# Reviewing a minibinder against glutaredoxin 3

The target is glutaredoxin 3 from Culex pipiens, or possibly one domain of it. Its site combines helical residues with neighboring loops, mixing hydrophobic and acidic side chains.

Target sequence: MANTIVTSVDQYNKLISSPALTVTLFSADWAEQCKQILAVMTELAKQFSVVQFVDVPAEELSEVAIKHQIDAVPTVIFFQAEKAIVRIDGVDIAALTTNC

Starting binder, 82 residues: NSKRISKKELEKLVKIFNEEFERLSKELGGVSESTARDKESIIERLKEAHKEGDDLRVELRIIFAKKFLKKLEEMLEEKLNQ

Computed backbone of the complex, before any changes:
């Protein structure tokens, strides 16, 4: 399954409101490390079909990124019913995998 | 709400950013080639967002630029504590 690429704030808000776990990457195409995280998320999506895996291009949704105090990419936030329950700053594949 | 910065304000920010990067790089004994490219890319992207009039994108890219310098400062602090 492919990661959902977010293109609007309304889409973002709908996705994170889910009672299911949403794994949200704040990304940028100029940040090489995001490629590694996206690849891992793609593999995790195959294993955890009820988990939403979401890619937020931070600069396309700057309002959202600023709201969540994103100061660097990659940053991963796990949401459940709009609540941020886990935050991973930078590359940490073990934390990403373990929290799924 | 986000306040639009003037072209002169942007030029001042870029100058300060460059000066701080050069100072930190010298104190660190140089930086990797990829870090030097990241610095140039940060400036390029700041100017691009400002030219497009995208105030929120400019704000976010300034935040990213500050974090980039903060990471270099942290590396220097670690080196000096040894």
């Amino acid at each position: 399954m492919a990661n959902t690429i977010v293109t609007s704030v309304d889409q973002y808000n709908k996705l994170i409101s889910s009672p299911a776990l949403t794994v949200t990457l704040f990304s940028a195409d100029w940040a090489e490390q995001c490629k590694q995280i996206l690849a891992v998320m793609t593999e995790l999506a195959k294993q955890f079909s009820v988990v939403q895996f979401v890619d937020v291009p931070a600069e396309e949704l700057s309002e959202v990124a600023i709201k969540h105090q994103i100061d660097a990419v990659p940053t991963v936030i796990f949401f459940q019913a709009e609540k941020a329950i886990v935050r991973i700053d930078g590359v940490d594949i073990a934390a990403l995998t373990t929290n799924c | 709400n986000s306040k639009r910065i003037s072209k002169k304000e942007l030029e001042k920010l870029v100058k300060i950013f460059n000066e701080e990067f050069e100072r930190l790089s010298k104190e660190l004994g140089g930086v990797s080639e990829s870090t030097a490219r990241d610095k140039e890319s940060i400036i390029e992207r700041l100017k691009e967002a400002h030219k497009e009039g995208d105030d929120l994108r400019v704000e976010l890219r300034i935040i990213f630029a500050k974090k980039f310098l903060k990471k270099l400062e942290e590396m220097l602090e670690e080196k000096l504590n040894q």

All structures and binding effects here are computed predictions, not measurements. Each candidate applies substitutions to the incumbent, the best binder so far, and is compared with it. Substitutions come in pairs, so neither member can claim an outcome alone.

## 1. Positions 67 and 71

The first candidate changes K to R at position 67 and K to L at position 71, both in binder helix 3. K67 forms a salt bridge with target D71, while K71 grazes target A72. What the pair does to predicted binding is weaken it greatly. No reliable pose emerges, although position 67 stays positive.

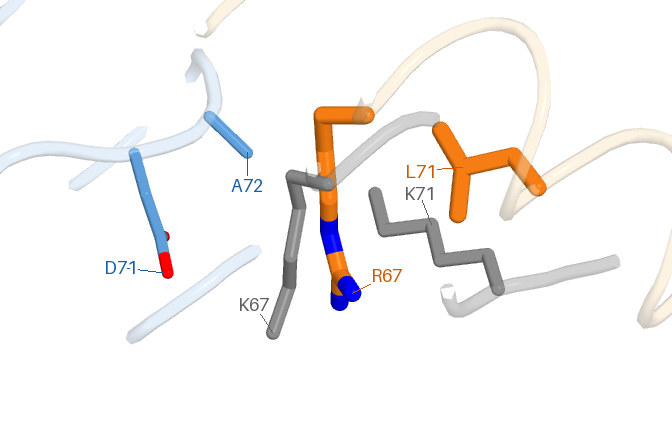
K to R at 67 and K to L at 71 near target D71 and A72, with old side chains gray, new ones orange and target residues blue. Throughout, dashed lines are the polar contacts of just the one model drawn; the discussion ignores those that don't recur across predictions.

## 2. Positions 59 and 64

Also in helix 3, E goes to D at position 59 and F to A at position 64. The glutamate rests on target I66, and the ring on target W30, E59, I70, D71 and A72. The predicted result is a large setback. Placement becomes uncertain, plausibly because alanine cannot cover the ring's broad footprint.

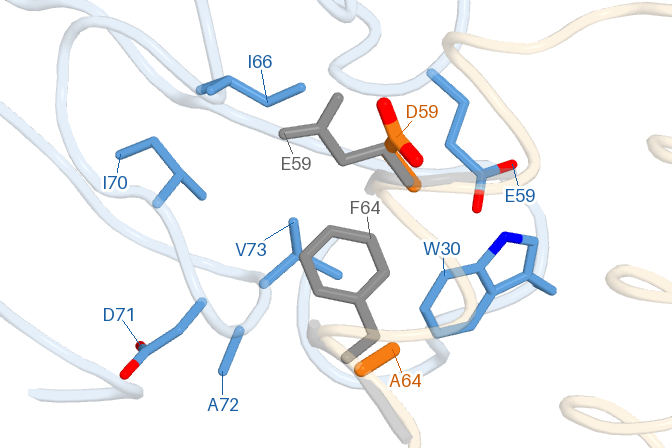
E to D at 59 and F to A at 64, overlaid on the earlier pose, with target W30, I66 and I70 to V73.

## 3. Positions 45 and 71

This candidate has R to F at position 45, where helix 2 meets target W30, and K to I at position 71, beside target A72. Binding-wise, it is predicted to be badly impaired. Without a trustworthy pose, contacts cannot say why.

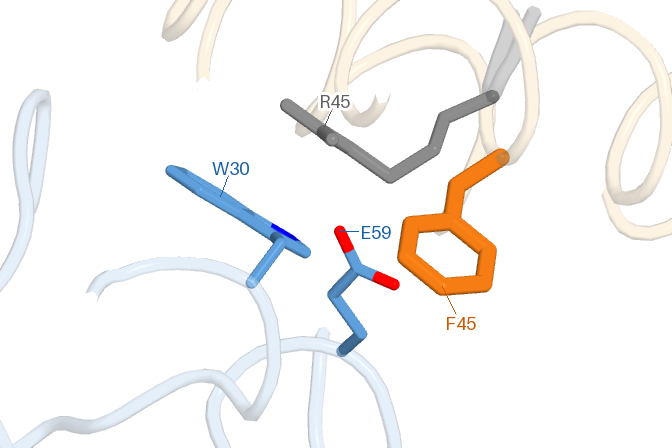
R to F at 45, with target W30 and E59.

## 4. Positions 56 and 61

Helix 3 takes L to K at position 56 and R to M at position 61. L56 skims target S62, E63 and I66; R61 pairs with the charge of target E59. The substitutions weaken computed binding sharply. The binder finds no dependable placement, leaving the cause open.

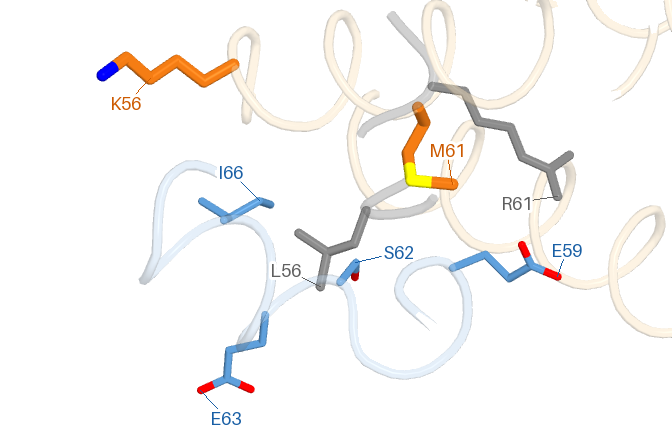
L to K at 56 and R to M at 61, with target E59, S62, E63 and I66.

## 5. Positions 63 and 64

I to W at position 63 enlarges a helix 3 residue lying against target D71, and F to V at position 64 shrinks the ring spanning the target loops. In summary, the prediction is a major setback. The pose is unresolved; tryptophan may crowd the loop, or valine may underfill it.

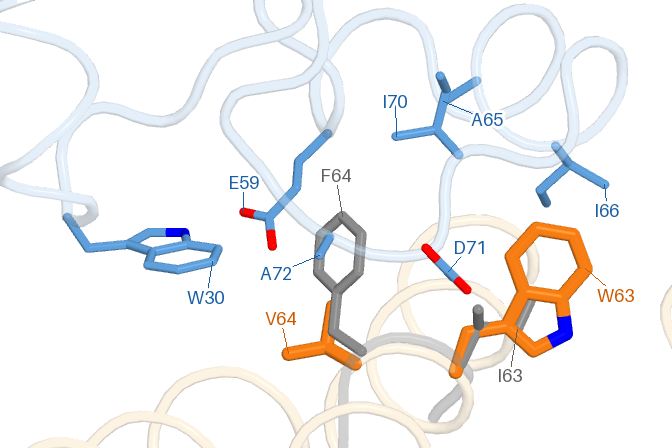
I to W at 63 and F to V at 64, overlaid on the earlier pose, with target W30 and I70 to A72.

## 6. Positions 63 and 64

The same loop-facing residues now change from I to R at position 63 and F to L at position 64. For modelled binding, this variant is severely impaired. No convincing complex forms. Arginine could in principle pair with target D71, but leucine may be a poor stand-in for a flat ring.

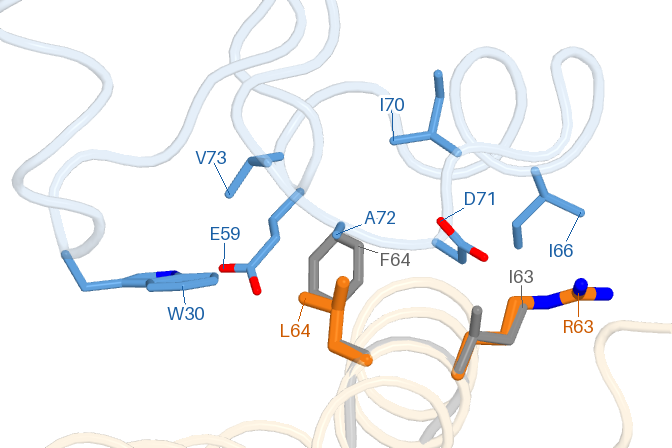
I to R at 63 and F to L at 64, overlaid on the earlier pose, with target W30 and I70 to V73.

## 7. Positions 57 and 63

Next come R to K at position 57 and I to H at position 63. R57, in helix 3, forms salt bridges with target E59 and E60 and hydrogen-bonds to the former's backbone; I63 touches target D71. Predicted binding weakens greatly. The arrangement is too uncertain to show which substitution matters.

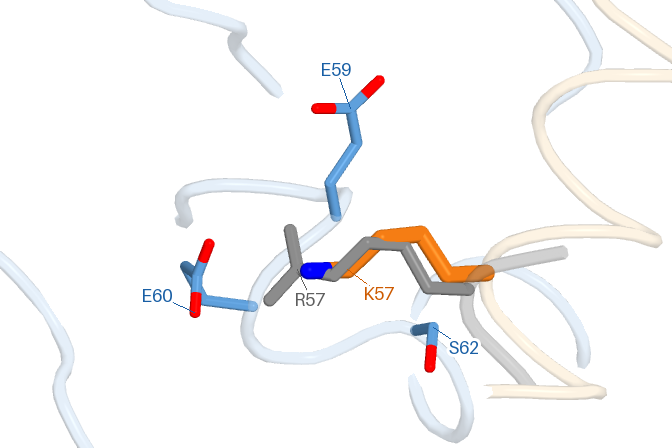
R to K at 57, with target E59, E60 and S62.

## 8. Positions 57 and 61

R goes to L at both position 57 and position 61, replacing arginines that form salt bridges with target E59 and, from 57, target E60. The computed verdict is an improvement, and this becomes the incumbent.

L57 packs against target E59, while L61 only brushes it and binder L60 loses touch with it. In helix 2, S41 and I42 gain contact with target W30, and R45 with target E59. Exposed salt bridges often yield little net energy, so trading them for closer helix 2 packing may explain the gain.

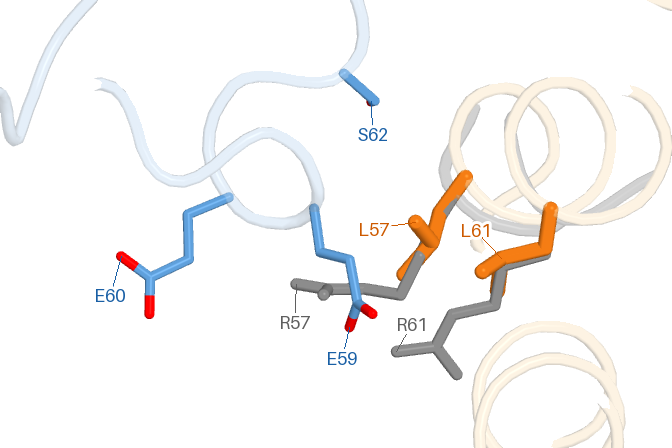
R to L at 57 and 61, with target E59, E60 and S62.

## 9. Positions 38 and 57

Here the substitutions are D to E at position 38 and L to Q at position 57. D38, in helix 2, lightly touches target W30, A31 and E32; L57 lies on target E59. Binding is predicted to be heavily impaired. Yet E38 packs on target W30, Q57 hydrogen-bonds to target E59, and binder L61 also reaches that glutamate. These added contacts do not explain the loss.

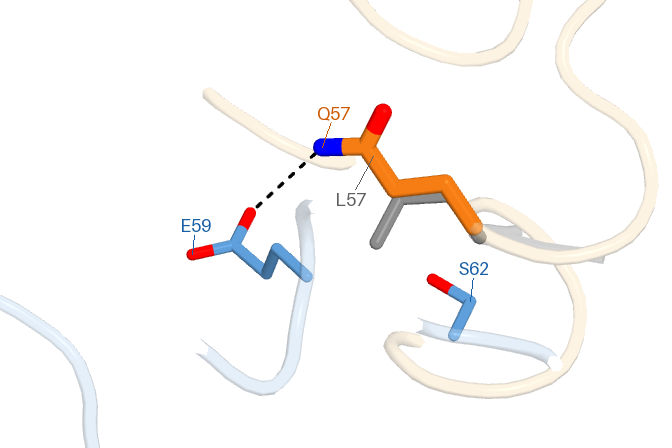
L to Q at 57, with target E59 and S62.

## 10. Positions 41 and 56

S to M at position 41 alters a contact with target W30. L to N at position 56 replaces a leucine that, in this incumbent, packs against target S62, E63 and I66. Together they weaken modelled binding substantially.

The pose shifts: M41 merely grazes target E59, and N56 target I66. Binder L57, E59 and L60 lose target E59, I66 and A58 respectively, suggesting that helix 3 is unseated.

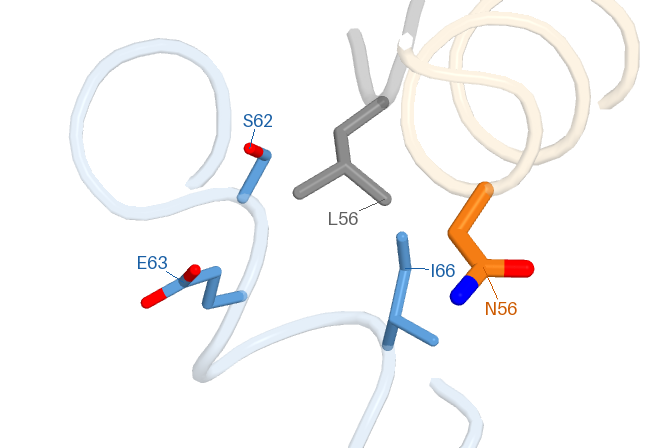
L to N at 56, with target S62, E63 and I66.

## 11. Positions 56 and 67

L to D at position 56 changes the residue against the target helix, and K to A at position 67 changes the partner of target D71. The predicted outcome is a large setback. No credible pose remains. Placing an acid near target E63 and deleting a salt bridge could both contribute.

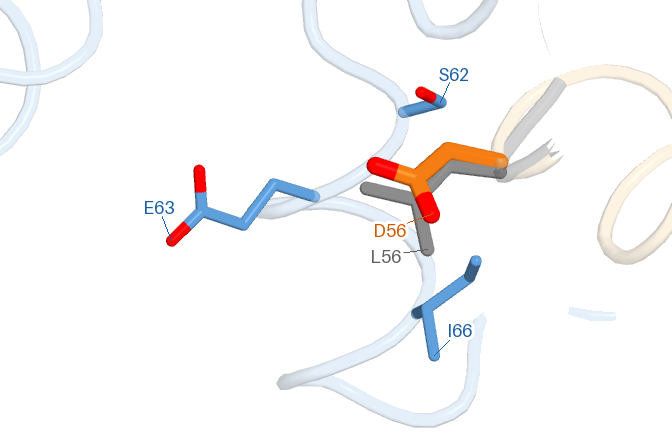
L to D at 56, overlaid on the earlier pose, with target S62, E63 and I66.

## 12. Positions 56 and 64

This candidate carries L to A at position 56, facing the target helix, and F to Y at position 64, whose ring now contacts target W30 and I70 through V73. Its computed binding is greatly impaired, with no settled placement. The added hydroxyl may fit poorly, or alanine may offer the helix too little.

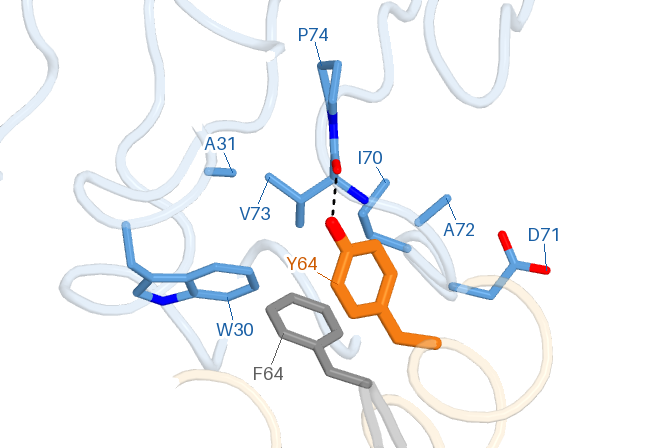
F to Y at 64, with target W30, A31 and I70 to P74.

## 13. Positions 46 and 57

L to A at position 46 trims a helix 2 residue without steady target contact; L to R at position 57 restores arginine beside target E59. The pair weakens predicted binding drastically. Docking is uncertain. Since the starting binder accommodates R57, lost internal support from L46 is one possibility.

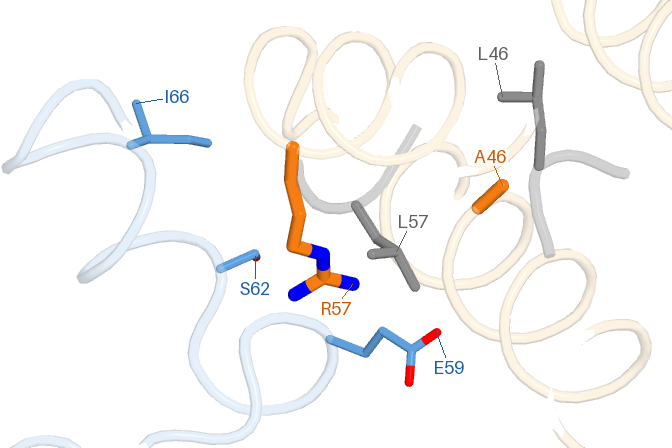
L to A at 46 and L to R at 57, with target E59, S62 and I66.

## 14. Positions 57 and 59

The substitutions are L to Q at position 57, against target E59, and E to D at position 59, against target I66. The modelled result is a major setback.

Q57 just brushes target I66, and D59 has no steady partner. Binder F64 trades target I70 for A58, while L56 loses target E63 and L60 loses target A58. Helix 3 apparently sits less well.

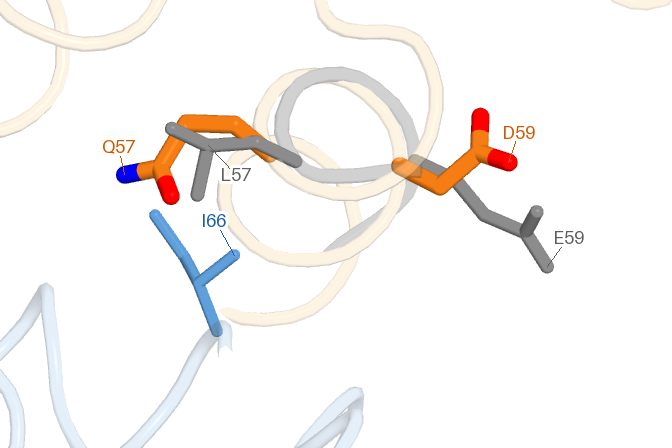
L to Q at 57 and E to D at 59 near target I66, with the old binder overlaid on the new pose.

## 15. Positions 45 and 56

R goes to H at position 45, and L to S at position 56. R45 touches target W30 and forms a salt bridge with target E59; L56 covers target S62, E63 and I66. Binding-wise, the variant is predicted to be improved, and it becomes the incumbent.

H45 packs against and hydrogen-bonds to target E59. S56 hydrogen-bonds to target S62 and the backbone of target E63, and binder L57 gains contact with target S62. Serine's short hydroxyl probably suits this spot in a way the other replacements do not, though histidine may share the credit.

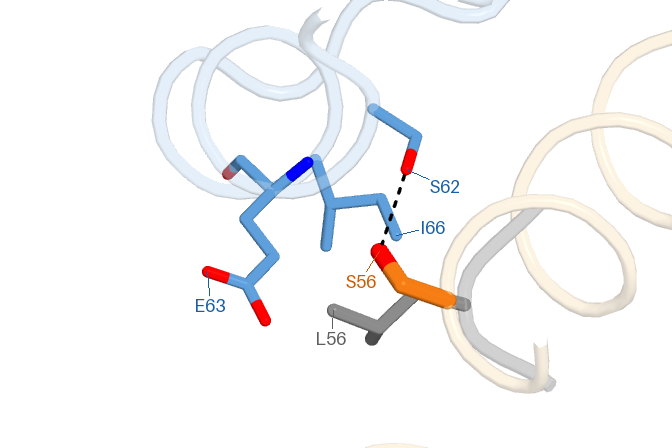
L to S at 56, with target S62, E63 and I66.

## 16. Positions 42 and 63

I to W at position 42 and I to G at position 63 replace contacts with target W30 and D71 respectively. They weaken computed binding greatly. W42 has no steady target contact, G63 scarcely reaches target D71, and binder S56 loses its bond to the target E63 backbone. Lost packing is a likely cause, and glycine may also loosen the helix.

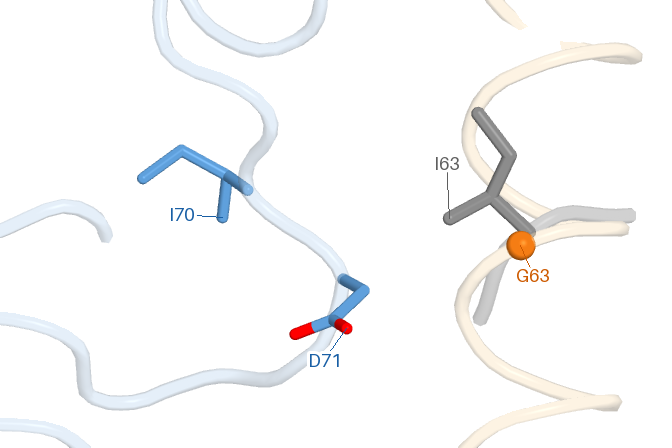
I to G at 63, with target I70 and D71.

## 17. Positions 59 and 60

Helix 3 receives E to V at position 59, on target I66, and L to N at position 60, which rests on target A58, S62, A65 and I66. The prediction amounts to a severe setback. No reliable complex appears, perhaps because polar asparagine suits this largely hydrophobic patch poorly.

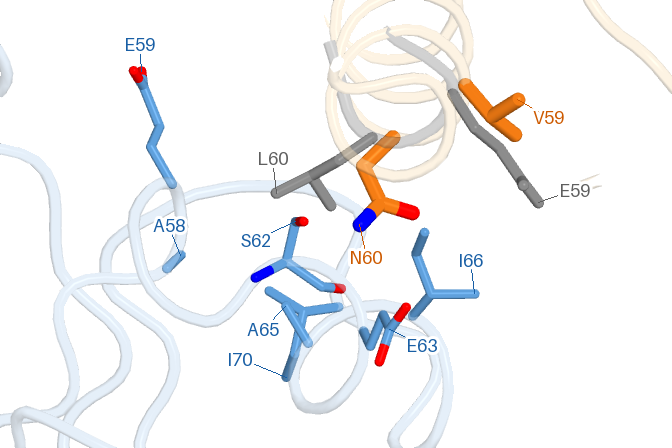
E to V at 59 and L to N at 60, overlaid on the earlier pose, with target A58, S62, A65 and I66.

## 18. Positions 57 and 67

L to R at position 57 accompanies K to R at position 67. L57 touches target E59 and S62, with a backbone hydrogen bond to the serine; K67 pairs with target D71. Modelled binding is badly impaired, and the pose is indeterminate. Positive charge near these acids does not appear sufficient.

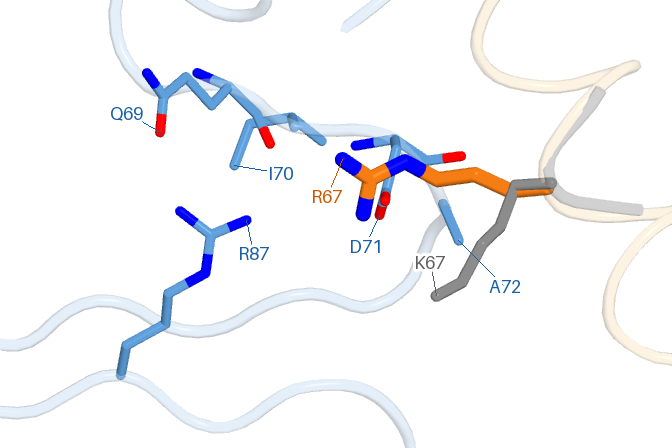
K to R at 67, overlaid on the earlier pose, with target Q69 to A72 and R87.

## 19. Positions 41 and 67

S to L at position 41, against target W30, joins K to R at position 67, opposite target D71. The effect on predicted binding is to weaken it. Both new residues still touch those partners, but the salt bridge disappears, which may account for the decline.

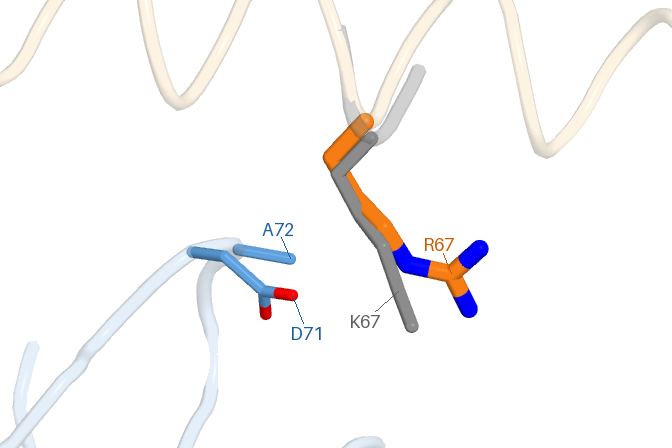
K to R at 67, with target D71 and A72.

## The resulting design

Candidate 15 is the best overall, carrying R to H at position 45, L to S at position 56, and R to L at positions 57 and 61. It is predicted to bind far better than the start, with a confidently modelled interface.

Final sequence: NSKRISKKELEKLVKIFNEEFERLSKELGGVSESTARDKESIIEHLKEAHKEGDDSLVELLIIFAKKFLKKLEEMLEEKLNQ

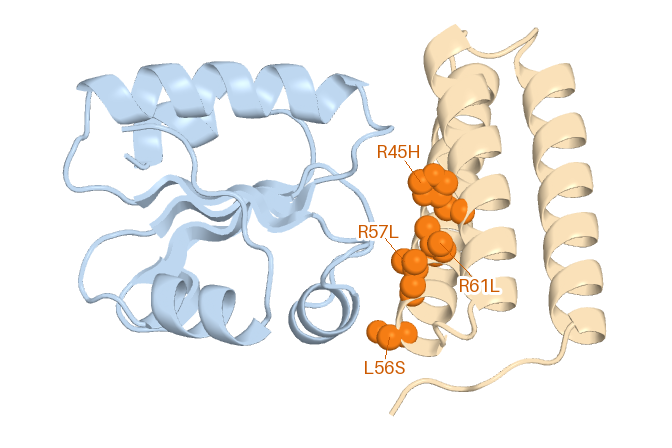
The final complex, with the target pale blue, the binder pale orange and side chains differing from the start as orange spheres.

## What this target wants

The predictions favor a hydrophobic center on binder helix 3: F64 across target W30 and I70 to V73, L60 on target A58, S62, A65 and I66, and I63 against target D71. Beside it, binder E59 rests on target I66, and K67 supplies the salt bridge to target D71.

They also favor a small hydroxyl at binder position 56 for target S62 and the E63 backbone, leucines at 57 and 61, and a hydrogen-bonding histidine at 45 facing target E59. Binder D38, S41 and I42 pack against target W30.

The predictions discourage replacing binder F64, L60 or I63, enlarging 41 or 42, shortening 59, and putting glutamine at 57 or arginine at 67. These cautions all rest on paired substitutions. Adding positive charge simply because the site is acidic finds no support.